Engineer: The starting design is a 90-residue minibinder: GSDAFFEPRIRAAAKRLFRRVERRLGSLEDIRAQLRRAIEAAFADDPELRREGLRLIDEARTPEELQEALEDLFEANFGEFAFYLERLLQ

Its target is an LSM domain-containing protein from Ligilactobacillus hayakitensis: MELERYLKNNLIRITFTDGEMLIGRPSDFMQECDDEDGANLVVIPTEGKLKGKYVCCFEHEVVNVEVIE

The two are predicted to dock like this:
């Protein structure tokens, strides 16, 4: 799923292929990382156990994005 | 959410940031200096976390060890640390 367009949003909910989910602020978009997992959106969760961490959300692992703000 | 699912993706974000810092600065000692400054800024109000972060950075002897120290800080830590580090890259 293409993710770069969500970089402009303040708050999104991301659902992954395995059913995992997070709600957070998009921070950056990257075409590649060295472990070669591909294009990703870096998201900072605003709630839950992962609040405040930086999470790479890889395009091939995301099935849905809901824009909250 | 599962820690096993997200932990590698948190460490991936740290690895990506380290490589940006490495490409920008090129020198292990310049990278260490910038990481130290970021730790001092982010944990100014928490001497224990500041001391532990500085220890991790100062004990690393190779680029790989320094990257691992950064990954550990991201996993244990706050977006605020990454925020200060990103500002130093600009």
């Amino acid at each position: 799923m293409e993710l770069e367009r969500y970089l402009k949003n303040n708050l999104i909910r991301i659902t992954f292929t395995d059913g995992e989910m997070l709600i957070g602020r998009p921070s950056d978009f990257m075409q590649e990382c060295d472990d070669e997992d591909g294009a990703n959106l870096v998201v900072i969760p605003t709630e839950g156990k992962l609040k405040g961490k930086y999470v790479c959300c890889f395009e091939h692992e995301v099935v849905n994005v809901e824009v909250i703000e | 959410g599962s820690d096993a699912f997200f932990e590698p993706r948190i460490r991936a974000a740290a690895k990506r940031l380290f490589r940006r810092v490495e490409r920008r600065l090129g020198s292990l000692e310049d990278i260490r200096a910038q990481l130290r400054r970021a730790i001092e800024a982010a944990f100014a109000d928490d001497p224990e976390l500041r001391r532990e972060g500085l220890r991790l950075i100062d004990e690393a002897r190779t680029p790989e060890e320094l990257q691992e120290a950064l990954e550990d800080l991201f996993e244990a830590n706050f977006g605020e640390f990454a925020f200060y580090l990103e500002r130093l890259l600009q």

How does the binder sit?

Analyst: Its first helix lies along the target's strands, with F5 and F6 against target F16 and E20. Helices 4 and 5 meet target G52, K53 and Y54. All structures and binding effects here are computed estimates awaiting experimental confirmation.

Engineer: Binder I10 rests against target K53. Does I10->M make the binder less sticky?

Analyst: Yes, far less, as predicted. No reliable bound arrangement emerges. Perhaps this spot needs isoleucine's compact, branched shape.

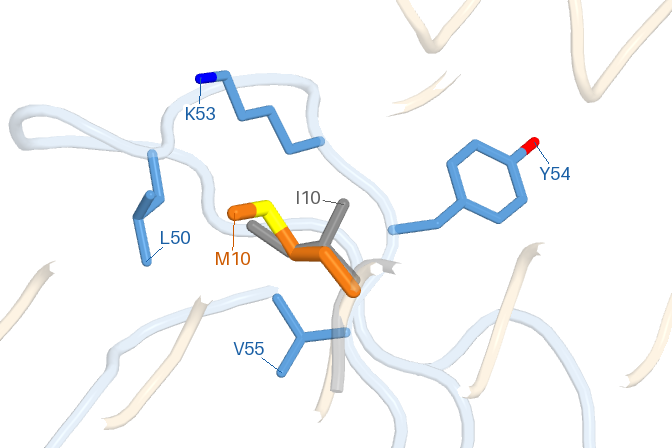
I10->M beside target L50, K53, Y54 and V55, with the old side chain gray, the new orange and target residues blue. Here and below, any dashes link polar atoms that lie close in one sampled model; the description keeps to bonds found in a majority of the models.

Engineer: Binder E75 hydrogen-bonds through its backbone to target K53. How would E75->L shift binding?

Analyst: It is predicted to strengthen, so this becomes the parent sequence. The bond persists, and binder N77 gains one to target K51's backbone, though binder D3 packs less against target K49. Shedding negative charge may suit this acidic target.

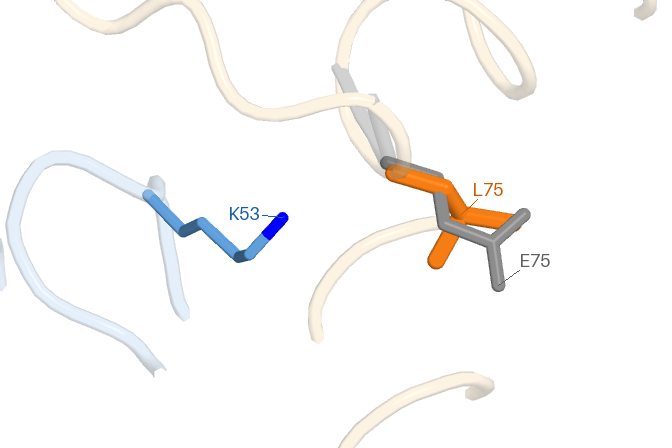
E75->L beside target K53.

Engineer: Binder E86 grazes target Y54. With E86->R, is the complex more or less stable?

Analyst: About equally stable in the model. Arginine forms a salt bridge with target D28, but water may compete away the benefit. The parent sequence stays.

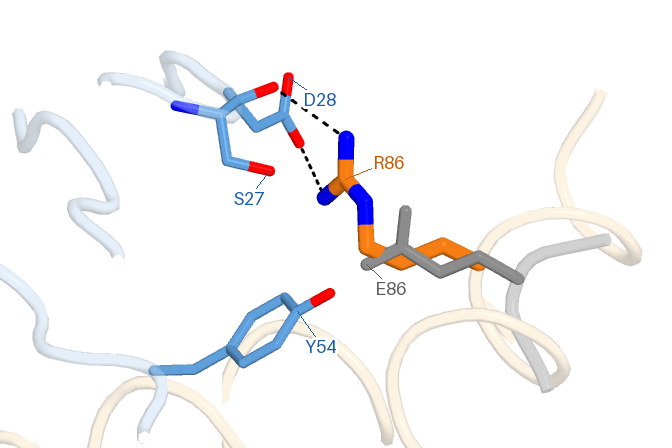
E86->R near target S27, D28 and Y54.

Engineer: Binder A76 only brushes target K53. Does A76->G cost any stickiness?

Analyst: No, predicted stickiness is similar, and the mutation is dropped. Glycine's backbone bonds to K53 while binder N77 loses contacts with target K51 and K53, possibly an even trade.

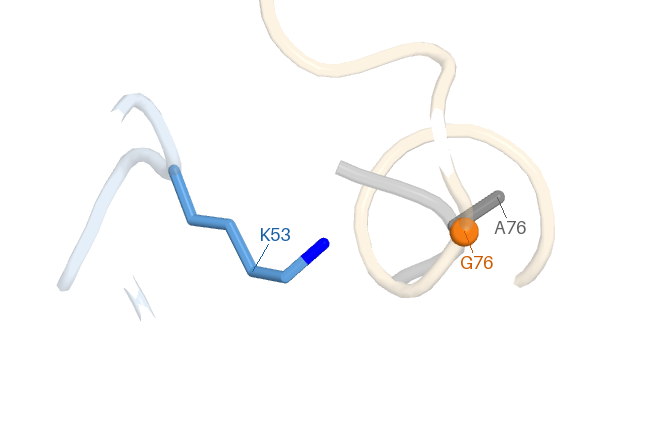
A76->G beside target K53.

Engineer: Binder F6 nestles among target F16, E20, L22, L50 and V55, and binder A82 meets target Y54. How would F6->L with A82->P shift binding?

Analyst: It is expected to weaken greatly, with no trustworthy placement. Leucine may underfill the pocket, or proline may distort helix 5.

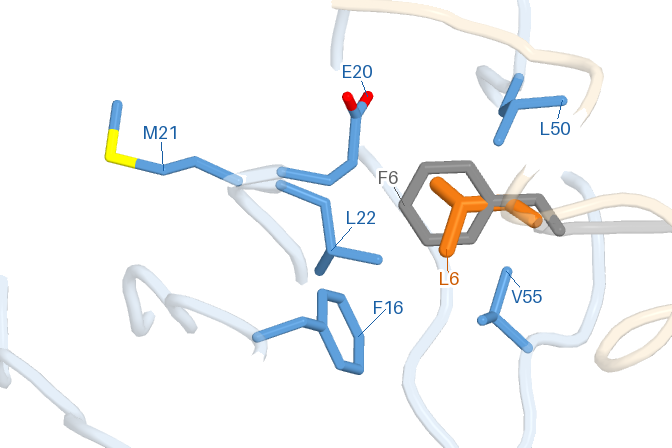
F6->L among target F16, E20, L22, L50 and V55.

Engineer: Binder F5 covers target F16, D18 and E20, while A76 skims target K53. What happens to stability with F5->L and A76->K?

Analyst: The modelled complex is less stable. Leucine keeps only E20, and lysine finds no lasting partner. The lost ring coverage could explain it, though either mutation may contribute.

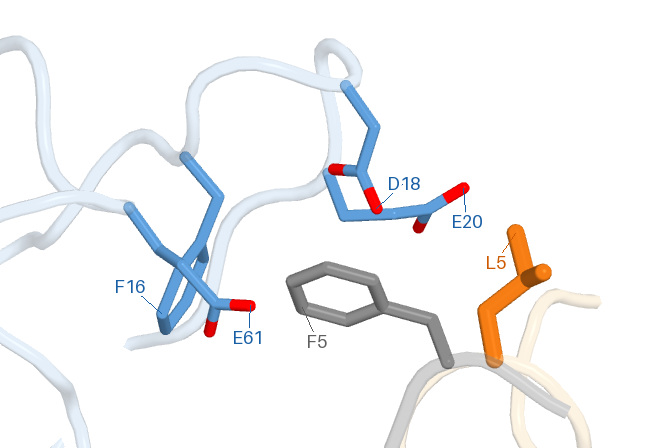
F5->L near target F16, D18 and E20.

Engineer: Binder G1 hardly reaches target E20. Is the G1->E mutant less sticky?

Analyst: No, equally sticky by prediction, so it isn't kept. Glutamate hydrogen-bonds with target K49 and touches L50, but a chain end may be too mobile to profit.

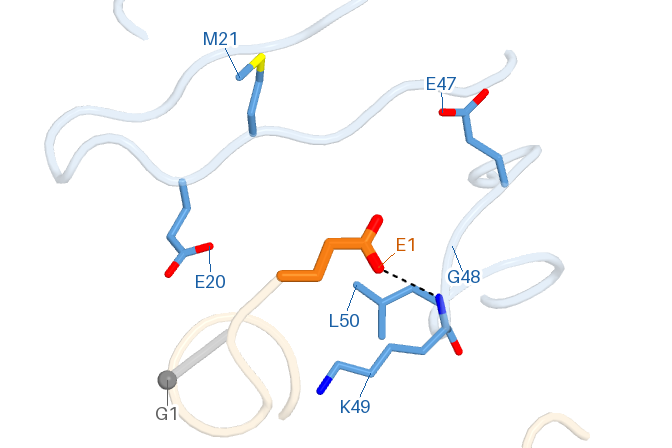
G1->E near target E20, K49 and L50, with the old binder overlaid on the new pose.

Engineer: Back to binder I10, against target K53. How would I10->D shift binding?

Analyst: Predicted binding weakens sharply, without a dependable pose. Despite the nearby lysine, this site seems to need a nonpolar side chain and, given methionine's result, a particular shape.

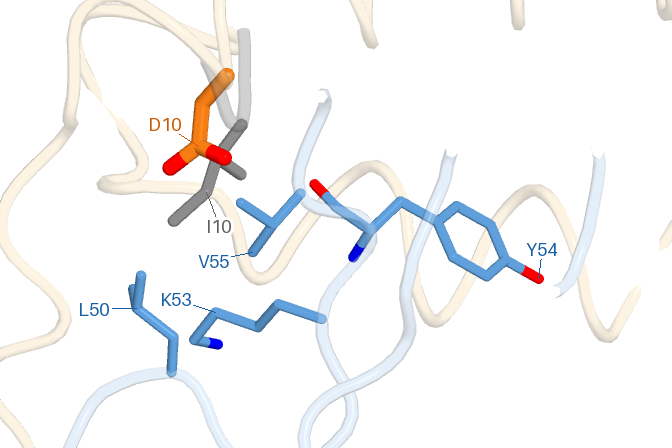
I10->D beside target L50, K53, Y54 and V55.

Engineer: Binder R9 makes a backbone bond with target C56, lies against F58 and pairs with E61. Binder F74 leans on target Y54. Is the complex more or less stable with R9->K and F74->L?

Analyst: Much less stable, as computed. Lysine retains C56 and E61 but trades F58 for V55, while leucine leaves Y54 and bonds through its backbone to target K53. Either lost aromatic contact could matter.

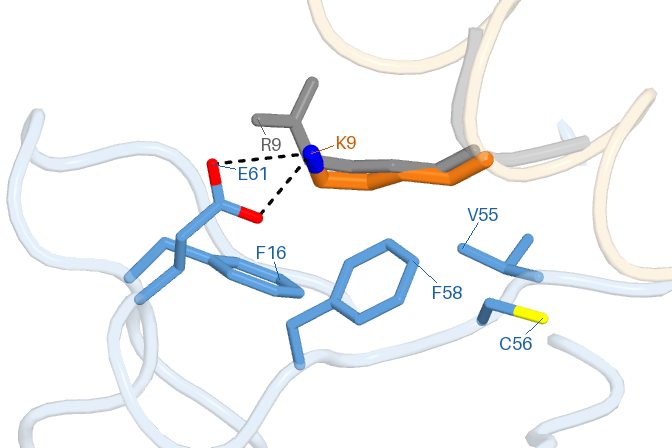
R9->K near target V55, C56, F58 and E61.

Engineer: Binder F5 and R9 both contact the target's strands, around F16 and C56 respectively. Do F5->L and R9->P reduce stickiness?

Analyst: Yes, predicted stickiness falls steeply, and no convincing complex forms. Proline lacks both a backbone NH and arginine's charge, and could kink the helix, but leucine may share the blame.

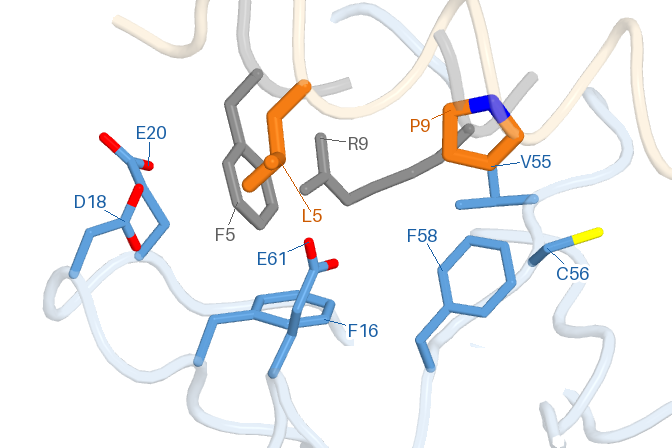
R9->P and F5->L near target F16, D18, E20, C56, F58 and E61.

Engineer: Binder L75 bonds to target K53. Binder N77 touches K53 and bonds to the backbones of target K51 and K53. How would L75->E with N77->L shift binding?

Analyst: It is predicted to weaken. Position 75 keeps its bond, but L77 loses asparagine's. That loss, the restored negative charge, or both may be responsible.

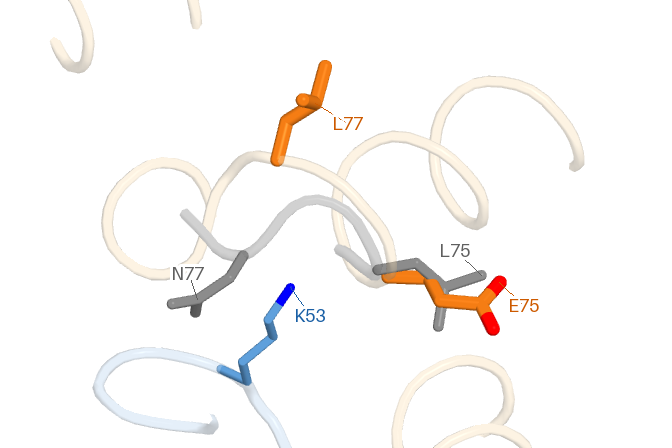
N77->L and L75->E beside target K53, with the old binder overlaid on the new pose.

Engineer: Binder F6 fills the pocket by target L22. Binder R16 pairs with target D28 and touches M30. What do F6->V and R16->Q do to stability?

Analyst: The complex is computed to be far less stable, with no credible pose. Valine may be too small, though this mutant alone cannot separate the two mutations.

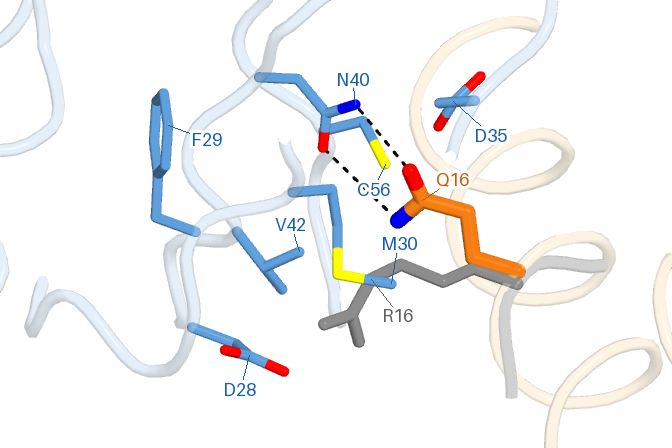
R16->Q near target D28, M30 and N40.

Engineer: Does R16->Q alone, at that same D28 and M30 site, make the binder less sticky?

Analyst: No, it is predicted to be stickier, and becomes the parent sequence. Glutamine gives up the salt bridge, keeps M30 and hydrogen-bonds to target N40, while binder A12 gains target F58. A shorter, neutral side chain apparently fits better, which implicates F6->V in the previous mutant.

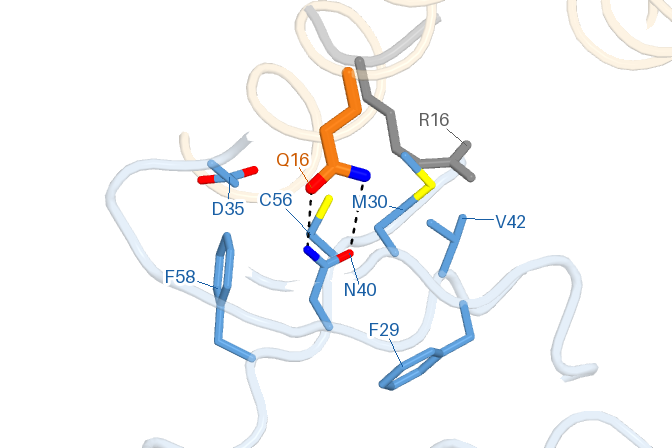
R16->Q near target M30, N40 and F58.

Engineer: Binder S2 grazes target E20, and N77 touches and bonds to target K53. How would S2->N with N77->Q shift binding?

Analyst: Little shift is predicted, so neither is kept. N2 hydrogen-bonds to E20 while Q77 largely lets go of K53, and these may cancel.

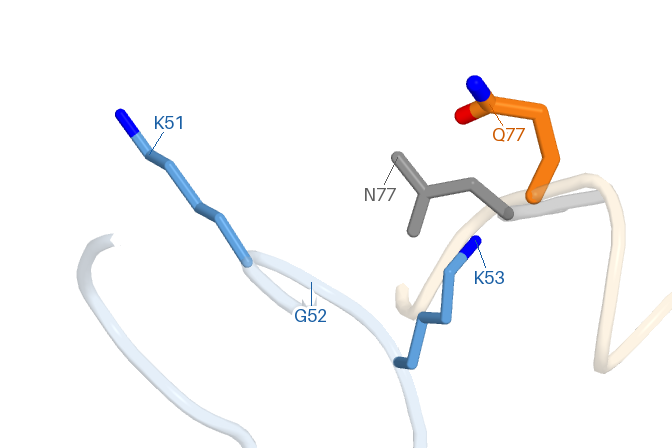
N77->Q near target K51, G52 and K53.

Engineer: Binder F5 spans target F16, D18 and E20, and Q16 contacts target M30 and N40. With F5->M and Q16->E, is the complex more or less stable?

Analyst: Less stable in the model. Methionine loses F16, and binder R9 moves from target F58 toward F16 and D18. Glutamate keeps glutamine's contacts but adds negative charge near target D35. Either mutation could hurt.

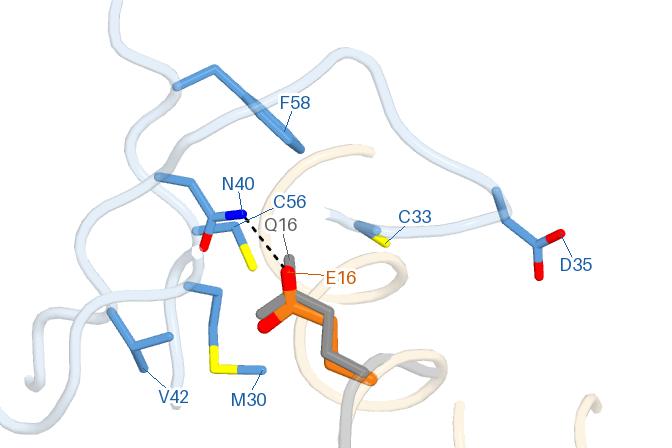
Q16->E near target M30, D35 and N40.

Engineer: Binder G1 and F83 lie at the fringes of target E20 and Y54, respectively. Do G1->S and F83->H cost stickiness?

Analyst: No, predicted stickiness rises, making this the parent sequence. Both positions still make only glancing contact, so the contacts don't explain the gain, and neither mutation can take sole credit.

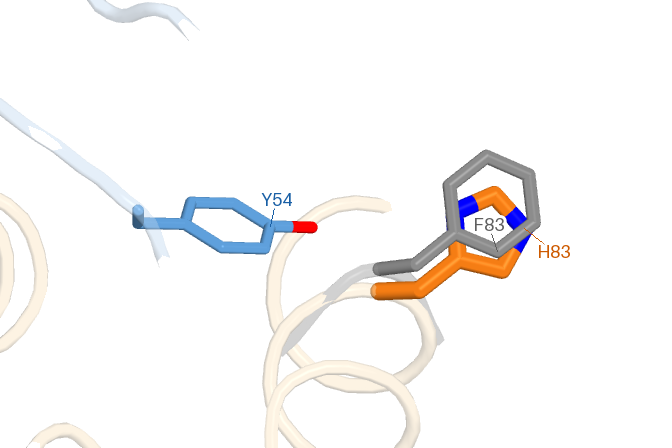
F83->H near target Y54.

Engineer: Binder F6 sits among target F16, E20, L22, L50 and V55. How would F6->W shift binding?

Analyst: The prediction barely shifts, so phenylalanine stays. Tryptophan keeps those contacts and adds target M21. The pocket seems to accept a larger ring without rewarding it.

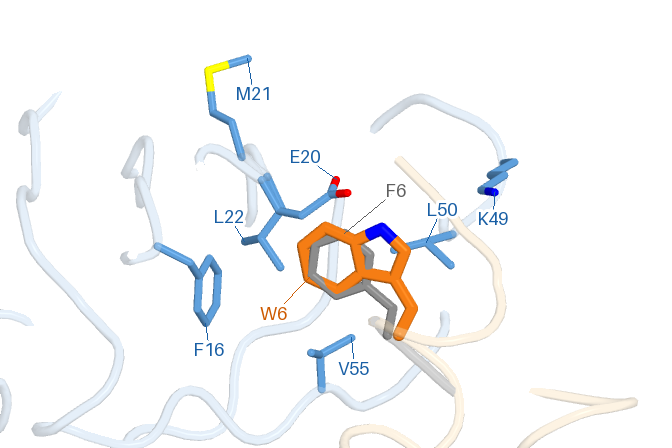
F6->W among target F16, E20, M21, L22, L50 and V55.

Engineer: Binder K15 just brushes target E36. What happens to stability if K15->R joins F6->W in that pocket?

Analyst: Modelled stability is about the same, and neither is kept. Tryptophan again reaches M21, while arginine makes no persistent contact, suggesting position 15 contributes little.

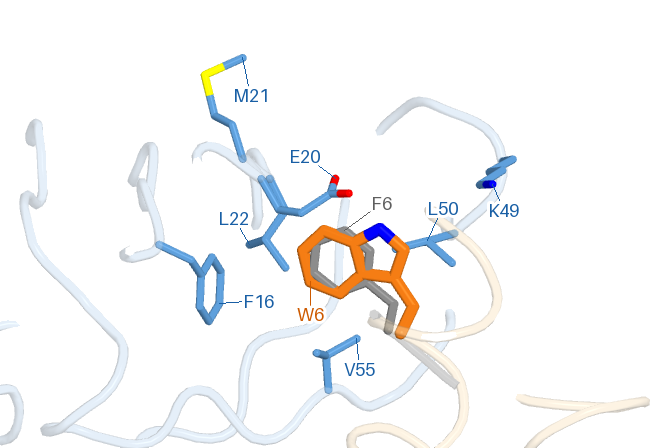
F6->W beside target F16, M21, L22, L50 and V55.

Engineer: Which design is best overall?

Analyst: The one carrying G1->S, R16->Q, E75->L and F83->H. It is predicted to bind far better than the start, with a confidently modelled interface: SSDAFFEPRIRAAAKQLFRRVERRLGSLEDIRAQLRRAIEAAFADDPELRREGLRLIDEARTPEELQEALEDLFLANFGEFAHYLERLLQ

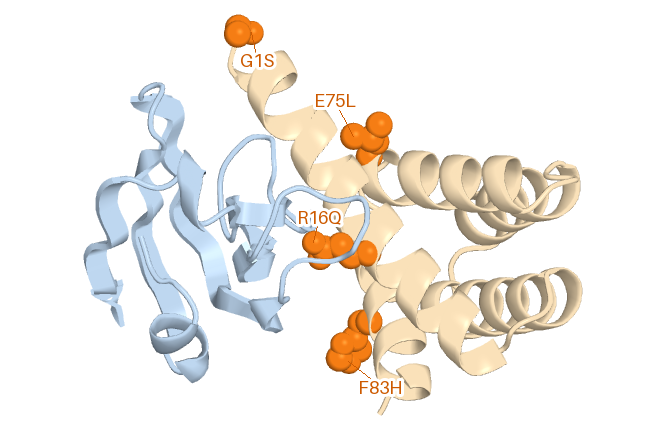
The whole final complex, with the target pale blue, the binder pale orange and side chains that differ from the start as orange spheres.

Engineer: What does this target want from a binder?

Analyst: The predictions favor a large aromatic at binder position 6, in the pocket by target F16, L22, L50 and V55, and isoleucine at 10, against target K53. They favor neutral glutamine at 16, by target M30 and N40, and leucine over glutamate at 75.

On the evidence of paired mutations only, they also favor keeping binder F5 over target F16, R9 against target C56, F58 and E61, and F74 on target Y54. Avoid shrinking the aromatics, replacing I10 with methionine or aspartate, and probably putting proline in the contacting helices. Extra polar contacts at the edges bring little predicted gain.